Mutating a nanobody against a plant C2 domain-containing protein

The target was a C2 domain-containing protein from flowering plants (Mesangiospermae), possibly a single domain of it, with this sequence: MGKGILEVKLVDAKGLLNTEAIVSGLVSGKMDPYVVIQYRNQEKTSSVARGQGTNPTWNETFKFLVQYSGDNSQHKLILRIMDQDTFTADDFVGQATINVADVILLGMENGKGELHTCKHRVVLADQTYCGEIRVGVTFTPKVDEDTSEELGGWRDSFHY

The binder was a nanobody (VHH) that started from this sequence: QVQLQESGGGLVQAGSSLRLACAATGSVDNIYAMGWYRQAPGKQRGMVAIILSSGIINYADSVKGRFTISRDNAKNTVYLQMNSLKPEDTATYYCHAVILYEEDGVLFPSDYWGQGTQVTVSS

This is the structural model for those sequences.
């Protein structure tokens, strides 16, 4: 089984629409978006892009541990875009899904896999495409079977 | 280029009715939502009524039962029928629209505001 680090760069989004906020009378310029990134059983949350509305910028990097088992259907990044609300539960804005199985396999074979920063379509709760999110992905495999000791510095930095 | 033109404001006595209209012109092929907001001097702009392209409508609690929003899709125009007006309804009323633009199969929203129309309700 292959092991390594999946690095996700969350850059920005464009054209986000919080349909729940519009119905309640909130204008789009008051959205405070953040992103919850999920890879299998790991979850990381971005900062809140306060007051940035429909076109937020984060420029944040997240690292995920990968243990590749050969089941390609298990290697997806799910990005849930949320709007922070002070008085009620945060609203779901939209979702992007990125298949990372190929970038992991390429990295196992060649020592590095990369999905360059590009636009991914945001899907709303009603299944329409509204908005885009820019994400880059890099996979770096571990080079030897006793990698737990050589990963020590990276493992110690994963206090999530 | 989108323009929102409000009309129908004025000075009336308490208990009277007024009907506001907002016509949207320009690149208005895909209007997601239109509505009315109001702002009295020294107060923040607040929602009055909103109608979505789906037909979903929402009102501020202070106007429920007195105000009715409606839409004429052929004219890209929304109306606000204001009955049983009170001095507390005195404000500048602004039309607001959210319009969706398509680029490469993906929708992108833009917000637009009218210049406002004055409603003054005397006791």
């Amino acid at each position: 089984m292959g092991k390594g680090i999946l690095e996700v760069k969350l850059v920005d989004a464009k054209g986000l629409l919080n349909t729940e906020a519009i119905v309640s009378g909130l204008v789009s310029g008051k959205m405070d978006p953040y992103v919850v990134i999920q890879y299998r059983n790991q979850e990381k949350t971005s900062s809140v892009a306060r007051g940035q509305g429909t076109n937020p910028t984060w420029n944040e990097t997240f690292k995920f541990l990968v243990q590749y088992s050969g089941d390609n259907s298990q290697h997806k990044l799910i990005l849930r875009i949320m709007d922070q609300d002070t008085f009620t539960a945060d609203d779901f804005v939209g979702q992007a899904t990125i298949n990372v199985a190929d970038v992991i396999l390429l990295g196992m074979e060649n020592g590095k896999g990369e999905l360059h920063t590009c636009k991914h379509r945001v899907v709303l709760a009603d299944q329409t495409y509204c908005g885009e999110i820019r994400v880059g992905v890099t996979f770096t495999p571990k080079v030897d079977e006793d990698t737990s000791e050589e990963l020590g510095g990276w493992r110690d930095s994963f206090h999530y | 280029q989108v323009q929102l033109q409000e009309s129908g404001g004025g000075l009336v006595q308490a208990g009277s009715s007024l009907r506001l209209a907002c016509a949207a012109t320009g690149s208005v092929d895909n209007i997601y939502a239109m509505g009315w907001y109001r702002q009295a001097p020294g107060k923040q702009r607040g929602m009055v009524a909103i109608i979505l392209s789906s037909g979903i409508i929402n009102y501020a609690d202070s106007v429920k039962g007195r105000f009715t929003i409606s839409r004429d899709n052929a004219k890209n125009t929304v109306y606000l029928q204001m009955n049983s007006l009170k001095p507390e309804d005195t404000a500048t009323y602004y039309c607001h629209a959210v319009i969706l633009y398509e680029e490469d199969g993906v929708l992108f929203p833009s917000d637009y505001w009218g210049q406002g129309t004055q409603v003054t309700v005397s006791s």

The site had two parts. The target's helical stretch around Ile22 and Val23, with the loop residues Gly25 and Val27, met the nanobody's binding loops and framework. The target's Lys14, Gly15, Leu17 and the strand from Cys130 to Glu132 lay against the third binding loop, CDR3. Residues are numbered sequentially along each chain, not by an antibody scheme. All structures and effects on binding described here were computed, not measured.

Round 1 combined Leu100Glu/Val106Ala in CDR3, and predicted binding was far weaker than for the starting design. Leu100 had only grazed the target's Leu17, and Val106 had rested on the target's Gly131. The variant could not be placed reliably, so it had no new contacts to interpret. A charge beside a hydrophobic residue may have been costly, but neither mutation could be blamed alone. Both were dropped.

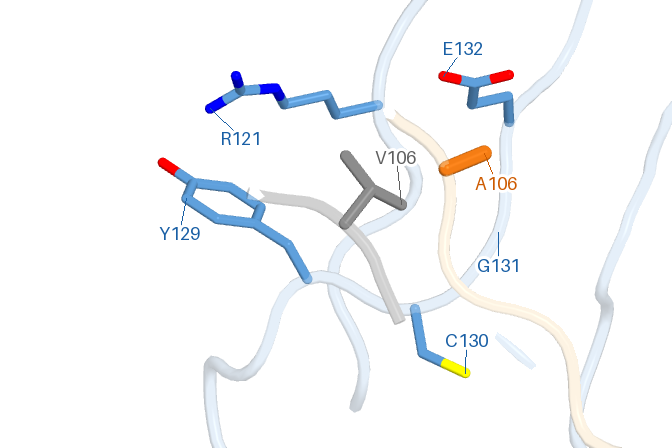
Val106Ala laid onto the earlier design's pose, with the old side chain gray, the new one orange, and target residues including Arg121 and Gly131 blue. Dashes in these pictures mark polar contacts in a single prediction; a bond that most other predictions lack is treated as absent in the text.

Round 2 tried Val106Asp, which left predicted binding about the same. Where valine had touched the target's Gly131, aspartate formed salt bridges with the target's Lys119 and Arg121, but also sat near the like charge of its Glu132. Attraction and repulsion may have cancelled on this mixed surface, and valine stayed.

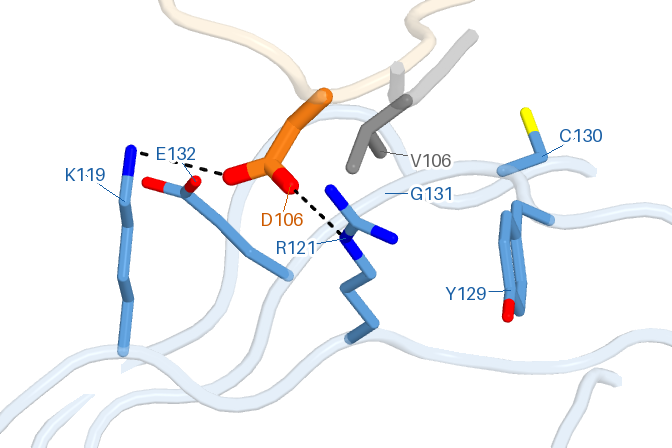
Val106Asp among the target's Lys119, Arg121, Gly131 and Glu132.

In round 3, Phe108Arg in CDR3 made no clear difference to expected affinity. The ring had lain against the target's Lys14, Gly15 and Glu132. Arginine still covered the first two and formed a salt bridge with the glutamate. Its long side chain seemed an adequate substitute without being an advance, and it was not kept.

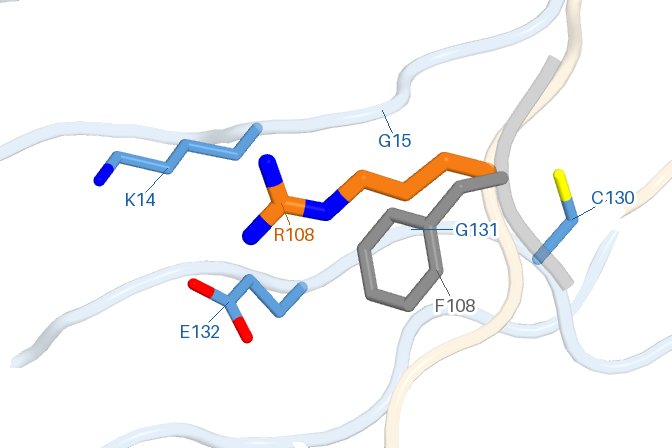
Phe108Arg beside the target's Lys14, Gly15 and Glu132.

Round 4 introduced Leu100Trp, and predicted binding was weaker. Unlike leucine, tryptophan leaned fully on the target's Leu17 and reached its Cys130. Elsewhere, however, the binder's Leu52, Val98 and Phe108 lost contact with the target's Val23, Ile22 and Gly15, respectively. The bulky ring may have gained its local contacts by shifting the rest of the interface.

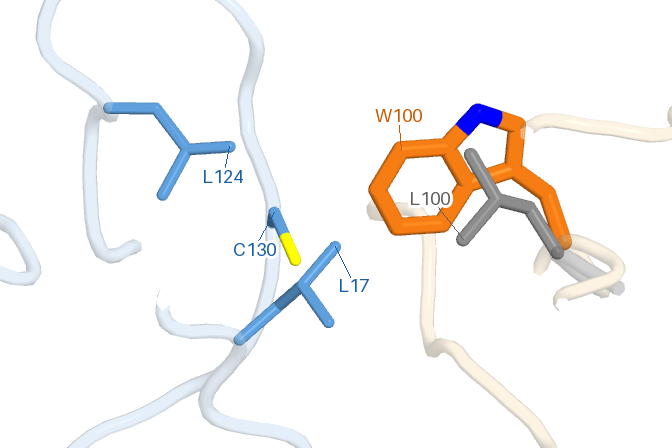
Leu100Trp with the target's Leu17, Leu124 and Cys130.

Phe108Asp, in round 5, was expected to reduce affinity. The short aspartate gave up the ring's contacts with the target's Lys14 and Glu132 and only brushed its Gly15. Since arginine had been tolerated, this position probably needed reach, and an acid may also have been unwelcome near the target's Glu132. The starting design remained the running best.

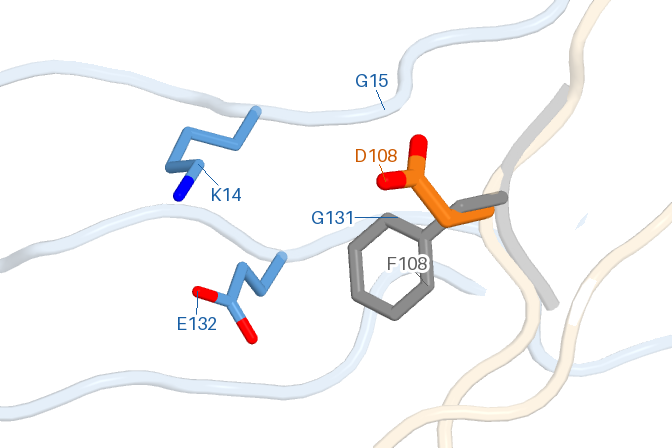
Phe108Asp near the target's Lys14, Gly15 and Glu132.

Round 6 made Ile50Ser in CDR2, with predicted binding essentially unchanged. Isoleucine had touched the target's Gly25, whereas serine merely skimmed its Ile22 and Val23. Neighbouring contacts were rearranged: the binder's Ala33 reached the target's Ile22, while the binder's Leu52 left the target's Val23. Gains and losses apparently balanced, and the mutation was set aside.

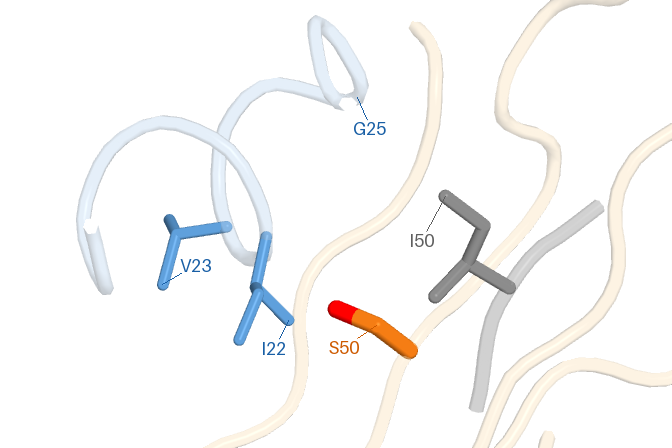
Ile50Ser with the target's Ile22, Val23 and Gly25.

Round 7 placed Asn30Arg in CDR1, and predicted binding was stronger. Neither side chain had a consistent partner on the target, and the only gain was between the binder's Val106 and the target's Glu132. The contacts did not explain the result, but this variant became the running best.

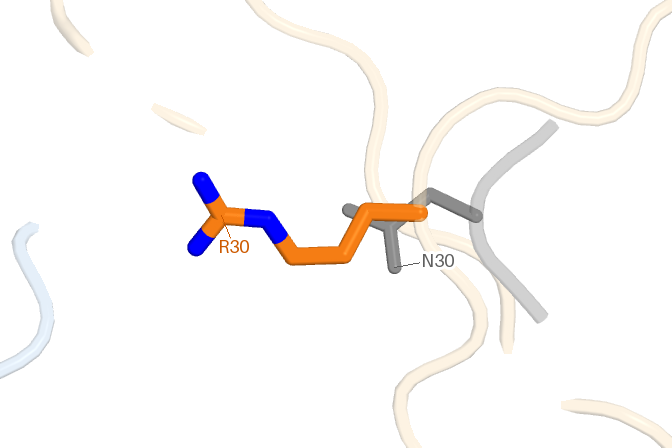
Asn30Arg, with no target residue near enough to be drawn.

Round 8 added Ile56Arg in CDR2, which was expected to enhance affinity. Isoleucine had made no lasting contact, but arginine formed a salt bridge with the target's Glu20 and lay against its Val23. Arginine plausibly suited this helix because its charged tip could pair with the acid while its hydrocarbon stem covered the valine. The binder's Ile50 also gained contact with that valine, and the binder's Tyr32 gained a hydrogen bond to the target's Thr19 and contact with its Leu124. The running best now carried Asn30Arg/Ile56Arg.

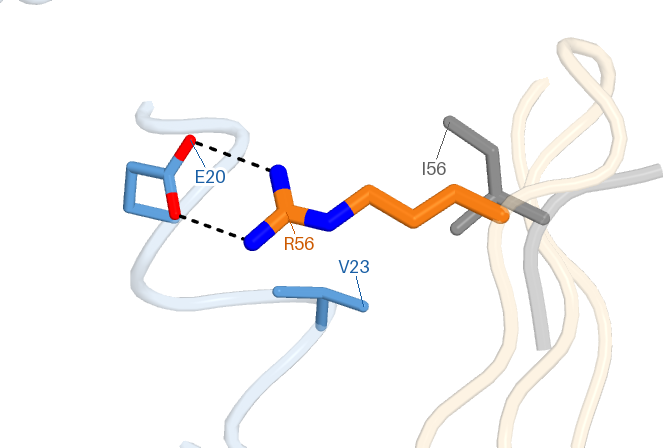
Ile56Arg beside the target's Glu20 and Val23.

With Ser110Asp in round 9, predicted binding stayed level with the running best. Neither residue at this CDR3 position engaged the target steadily, so the new charge presumably had little to act on. Serine was retained.

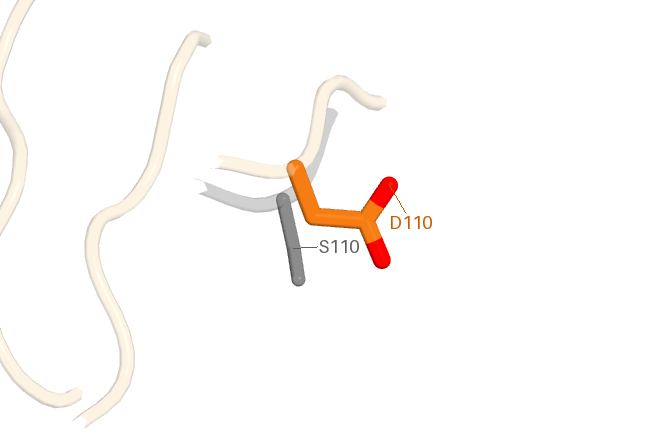
Ser110Asp, with no target residue within drawing range.

Round 10 tested Leu107Ile in CDR3, and expected affinity hardly moved. Both isomers lay against the target's Tyr129 and Cys130 and made a backbone hydrogen bond with its Gly131, although isoleucine lacked leucine's backbone bond to that tyrosine. The similar packing probably accounted for the similar result, and leucine stayed.

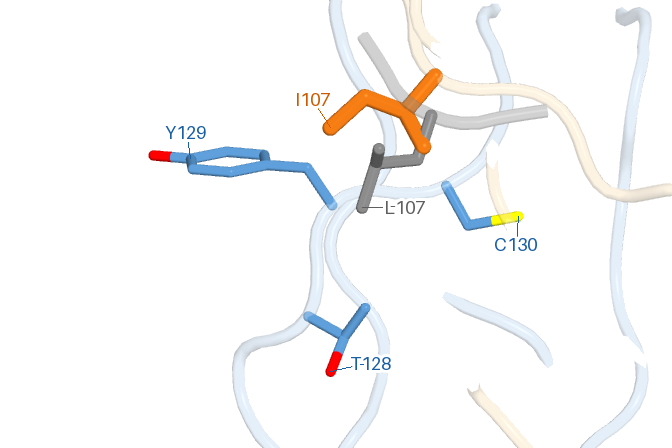
Leu107Ile alongside the target's Thr128, Tyr129 and Cys130.

Round 11 paired Val106Thr/Leu107Tyr, and predicted binding came out stronger. Threonine kept the contacts that valine now made with the target's Arg121 and Gly131, and added its Cys130. Tyrosine preserved leucine's packing and its backbone hydrogen bonds with the target's Tyr129 and Gly131. Next to them, the backbone of the binder's Gly105 gained a hydrogen bond to the target's Arg121. The pair may have seated CDR3 more snugly along the strand, though neither mutation was tested alone. Both joined the running best.

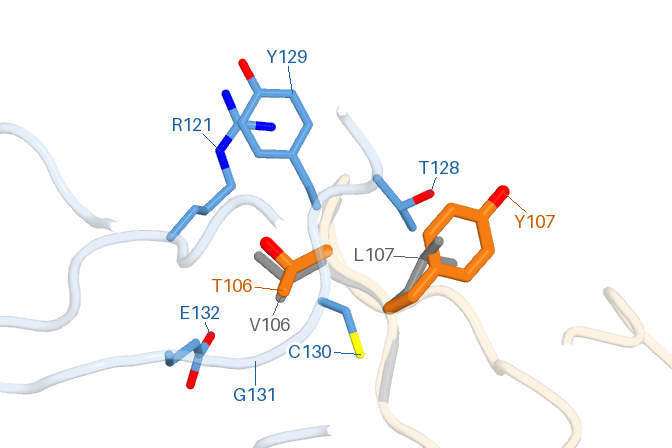
Val106Thr/Leu107Tyr with the target's Arg121, Tyr129, Cys130 and Gly131.

In round 12, Tyr32Leu in CDR1 was expected to reduce affinity sharply. Tyrosine had nestled against the target's Leu17, Thr19, Ile22 and Leu124 while hydrogen bonding to its Thr19 and Asp126. Leucine kept only the contact with the target's Leu17. This patch appeared to need more than hydrophobicity, since tyrosine supplied both a broad ring and a polar hydroxyl. The mutation was discarded.

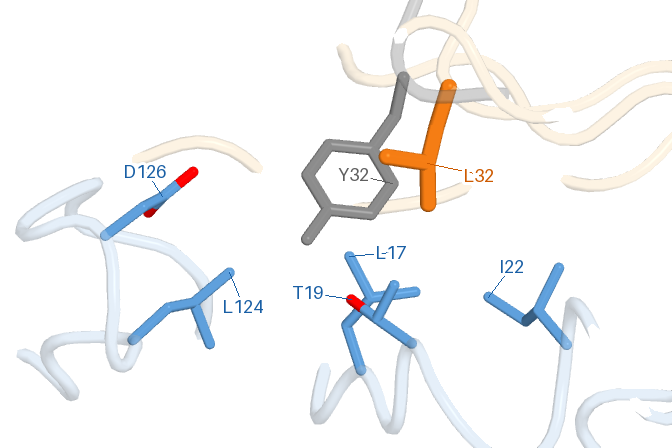
Tyr32Leu among the target's Leu17, Thr19, Ile22, Leu124 and Asp126.

Round 13 tried Arg30Ser, and predicted binding was about the same. In the running best, arginine had by now formed a hydrogen bond to the target's Thr128, which serine did not replace. That bond evidently mattered little, a reminder that a residue adopted in one background need not be essential in another. Arginine remained.

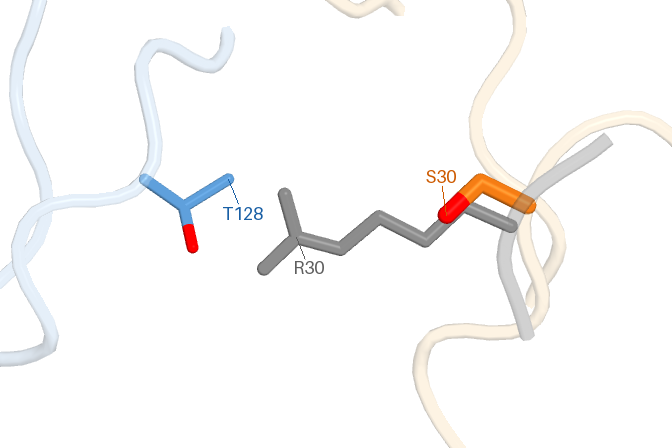
Arg30Ser near the target's Thr128.

Leu52Phe in CDR2 gave weaker predicted binding in round 14. Both side chains touched the target's Val23, but the surroundings changed. Despite some new contacts nearby, the binder's Tyr32 lost its hydrogen bond to the target's Thr19 and its contact with the target's Ile22, and the binder's Ile50 shifted from the target's Val23 to Ile22. The larger ring may have disturbed the fit around the helix, and leucine was kept.

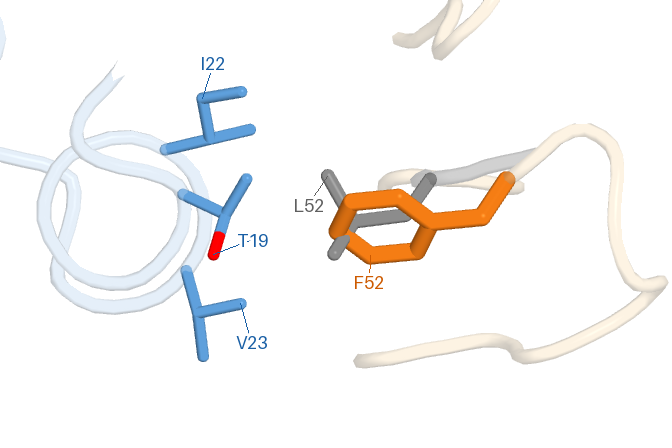
Leu52Phe beside the target's Thr19, Ile22 and Val23.

Round 15 brought Gly105Gln in CDR3, with no appreciable change in expected affinity. The hydrogen bond to the target's Arg121 survived, as it came from the backbone. The new side chain found no partner of its own and was not carried forward.

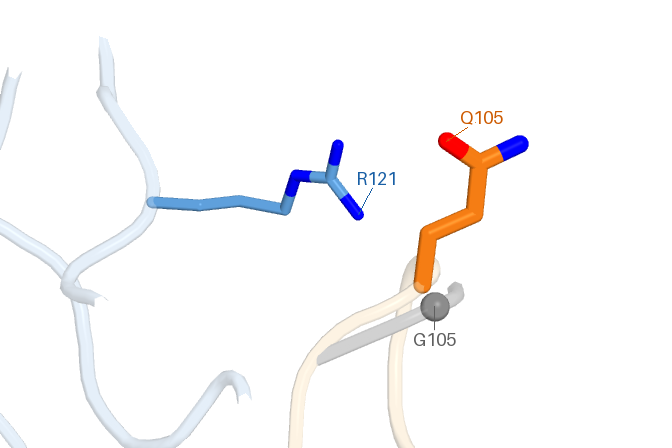
Gly105Gln next to the target's Arg121.

Round 16 combined Tyr32Leu/Leu52Val, and predicted binding was far weaker. Leu32 again touched only the target's Leu17, while Val52 still reached its Val23. The binder's Tyr37 also came away from the target's Gly25 and Val27. Tyr32Leu alone had caused a large drop, so the effect of Leu52Val could not be judged. Neither was kept.

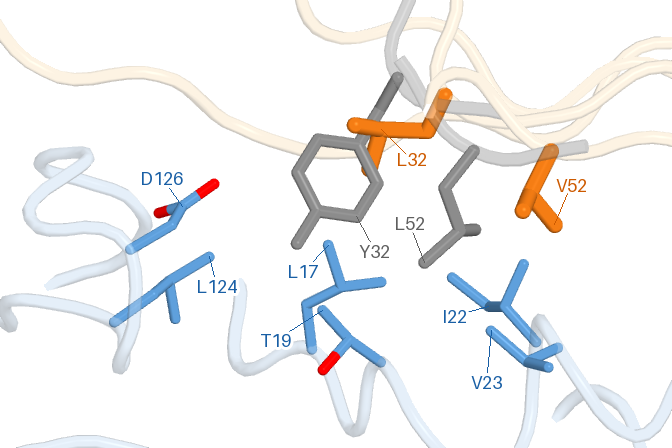
Tyr32Leu/Leu52Val with the target's Leu17, Thr19, Ile22, Val23, Leu124 and Asp126.

Round 17 applied Ile50Ser to the running best, where it was expected to reduce affinity. Isoleucine now rested on the target's Val23, and serine managed only a glancing touch on its Ile22. The same mutation had been neutral in round 6, when isoleucine contacted the target's Gly25 instead. Its hydrophobic bulk may have become more valuable once it had a valine side chain to meet, and it stayed.

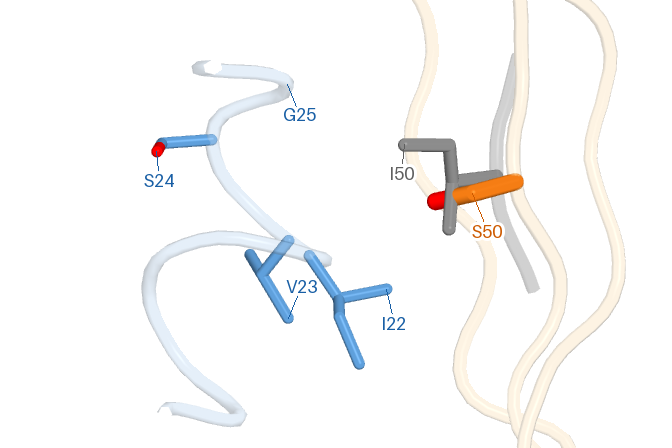
Ile50Ser near the target's Ile22, Val23, Ser24 and Gly25.

The overall best was the design from round 11, carrying Asn30Arg/Ile56Arg/Val106Thr/Leu107Tyr. Its predicted binding was far stronger than that of the start, and its interface was modelled with confidence. Its sequence was: QVQLQESGGGLVQAGSSLRLACAATGSVDRIYAMGWYRQAPGKQRGMVAIILSSGRINYADSVKGRFTISRDNAKNTVYLQMNSLKPEDTATYYCHAVILYEEDGTYFPSDYWGQGTQVTVSS

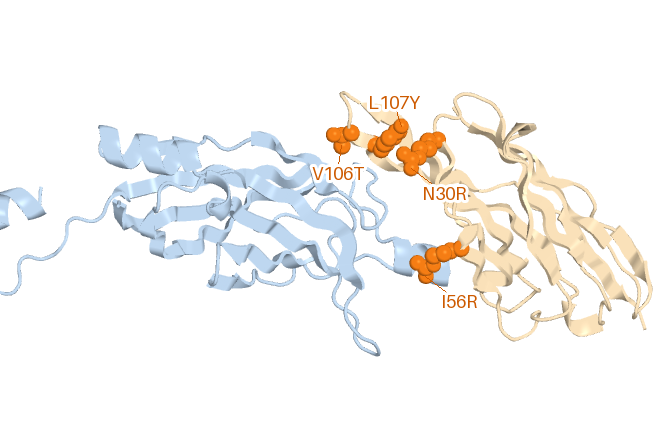
The whole final complex, with the target pale blue, the binder pale orange and the side chains that differ from the start as orange spheres.

Around the target's helix, the predictions favored tyrosine at binder position 32, joining hydrophobic packing to hydrogen bonds with the target's Thr19 and Asp126, and arginine at 56, facing the target's Glu20. They favored the medium-sized aliphatic side chains of the binder's Ile50 and Leu52 against the target's Val23. The framework residues Tyr37, Met47 and Trp113 covered the target's Gly25 and Val27, but were never varied.

Along the target's strand, the predictions favored Thr106 and Tyr107 together in the binder, with backbone pairing intact, and a large side chain such as phenylalanine or arginine at 108. Binder positions 105 and 110 tolerated the changes tried, and serine served about as well as arginine at 30. The changes to avoid were leucine at 32, a short acid at 108, extra aromatic bulk at 52 or 100, the pair Leu100Glu/Val106Ala, and serine at 50 once that position lay against the target's Val23.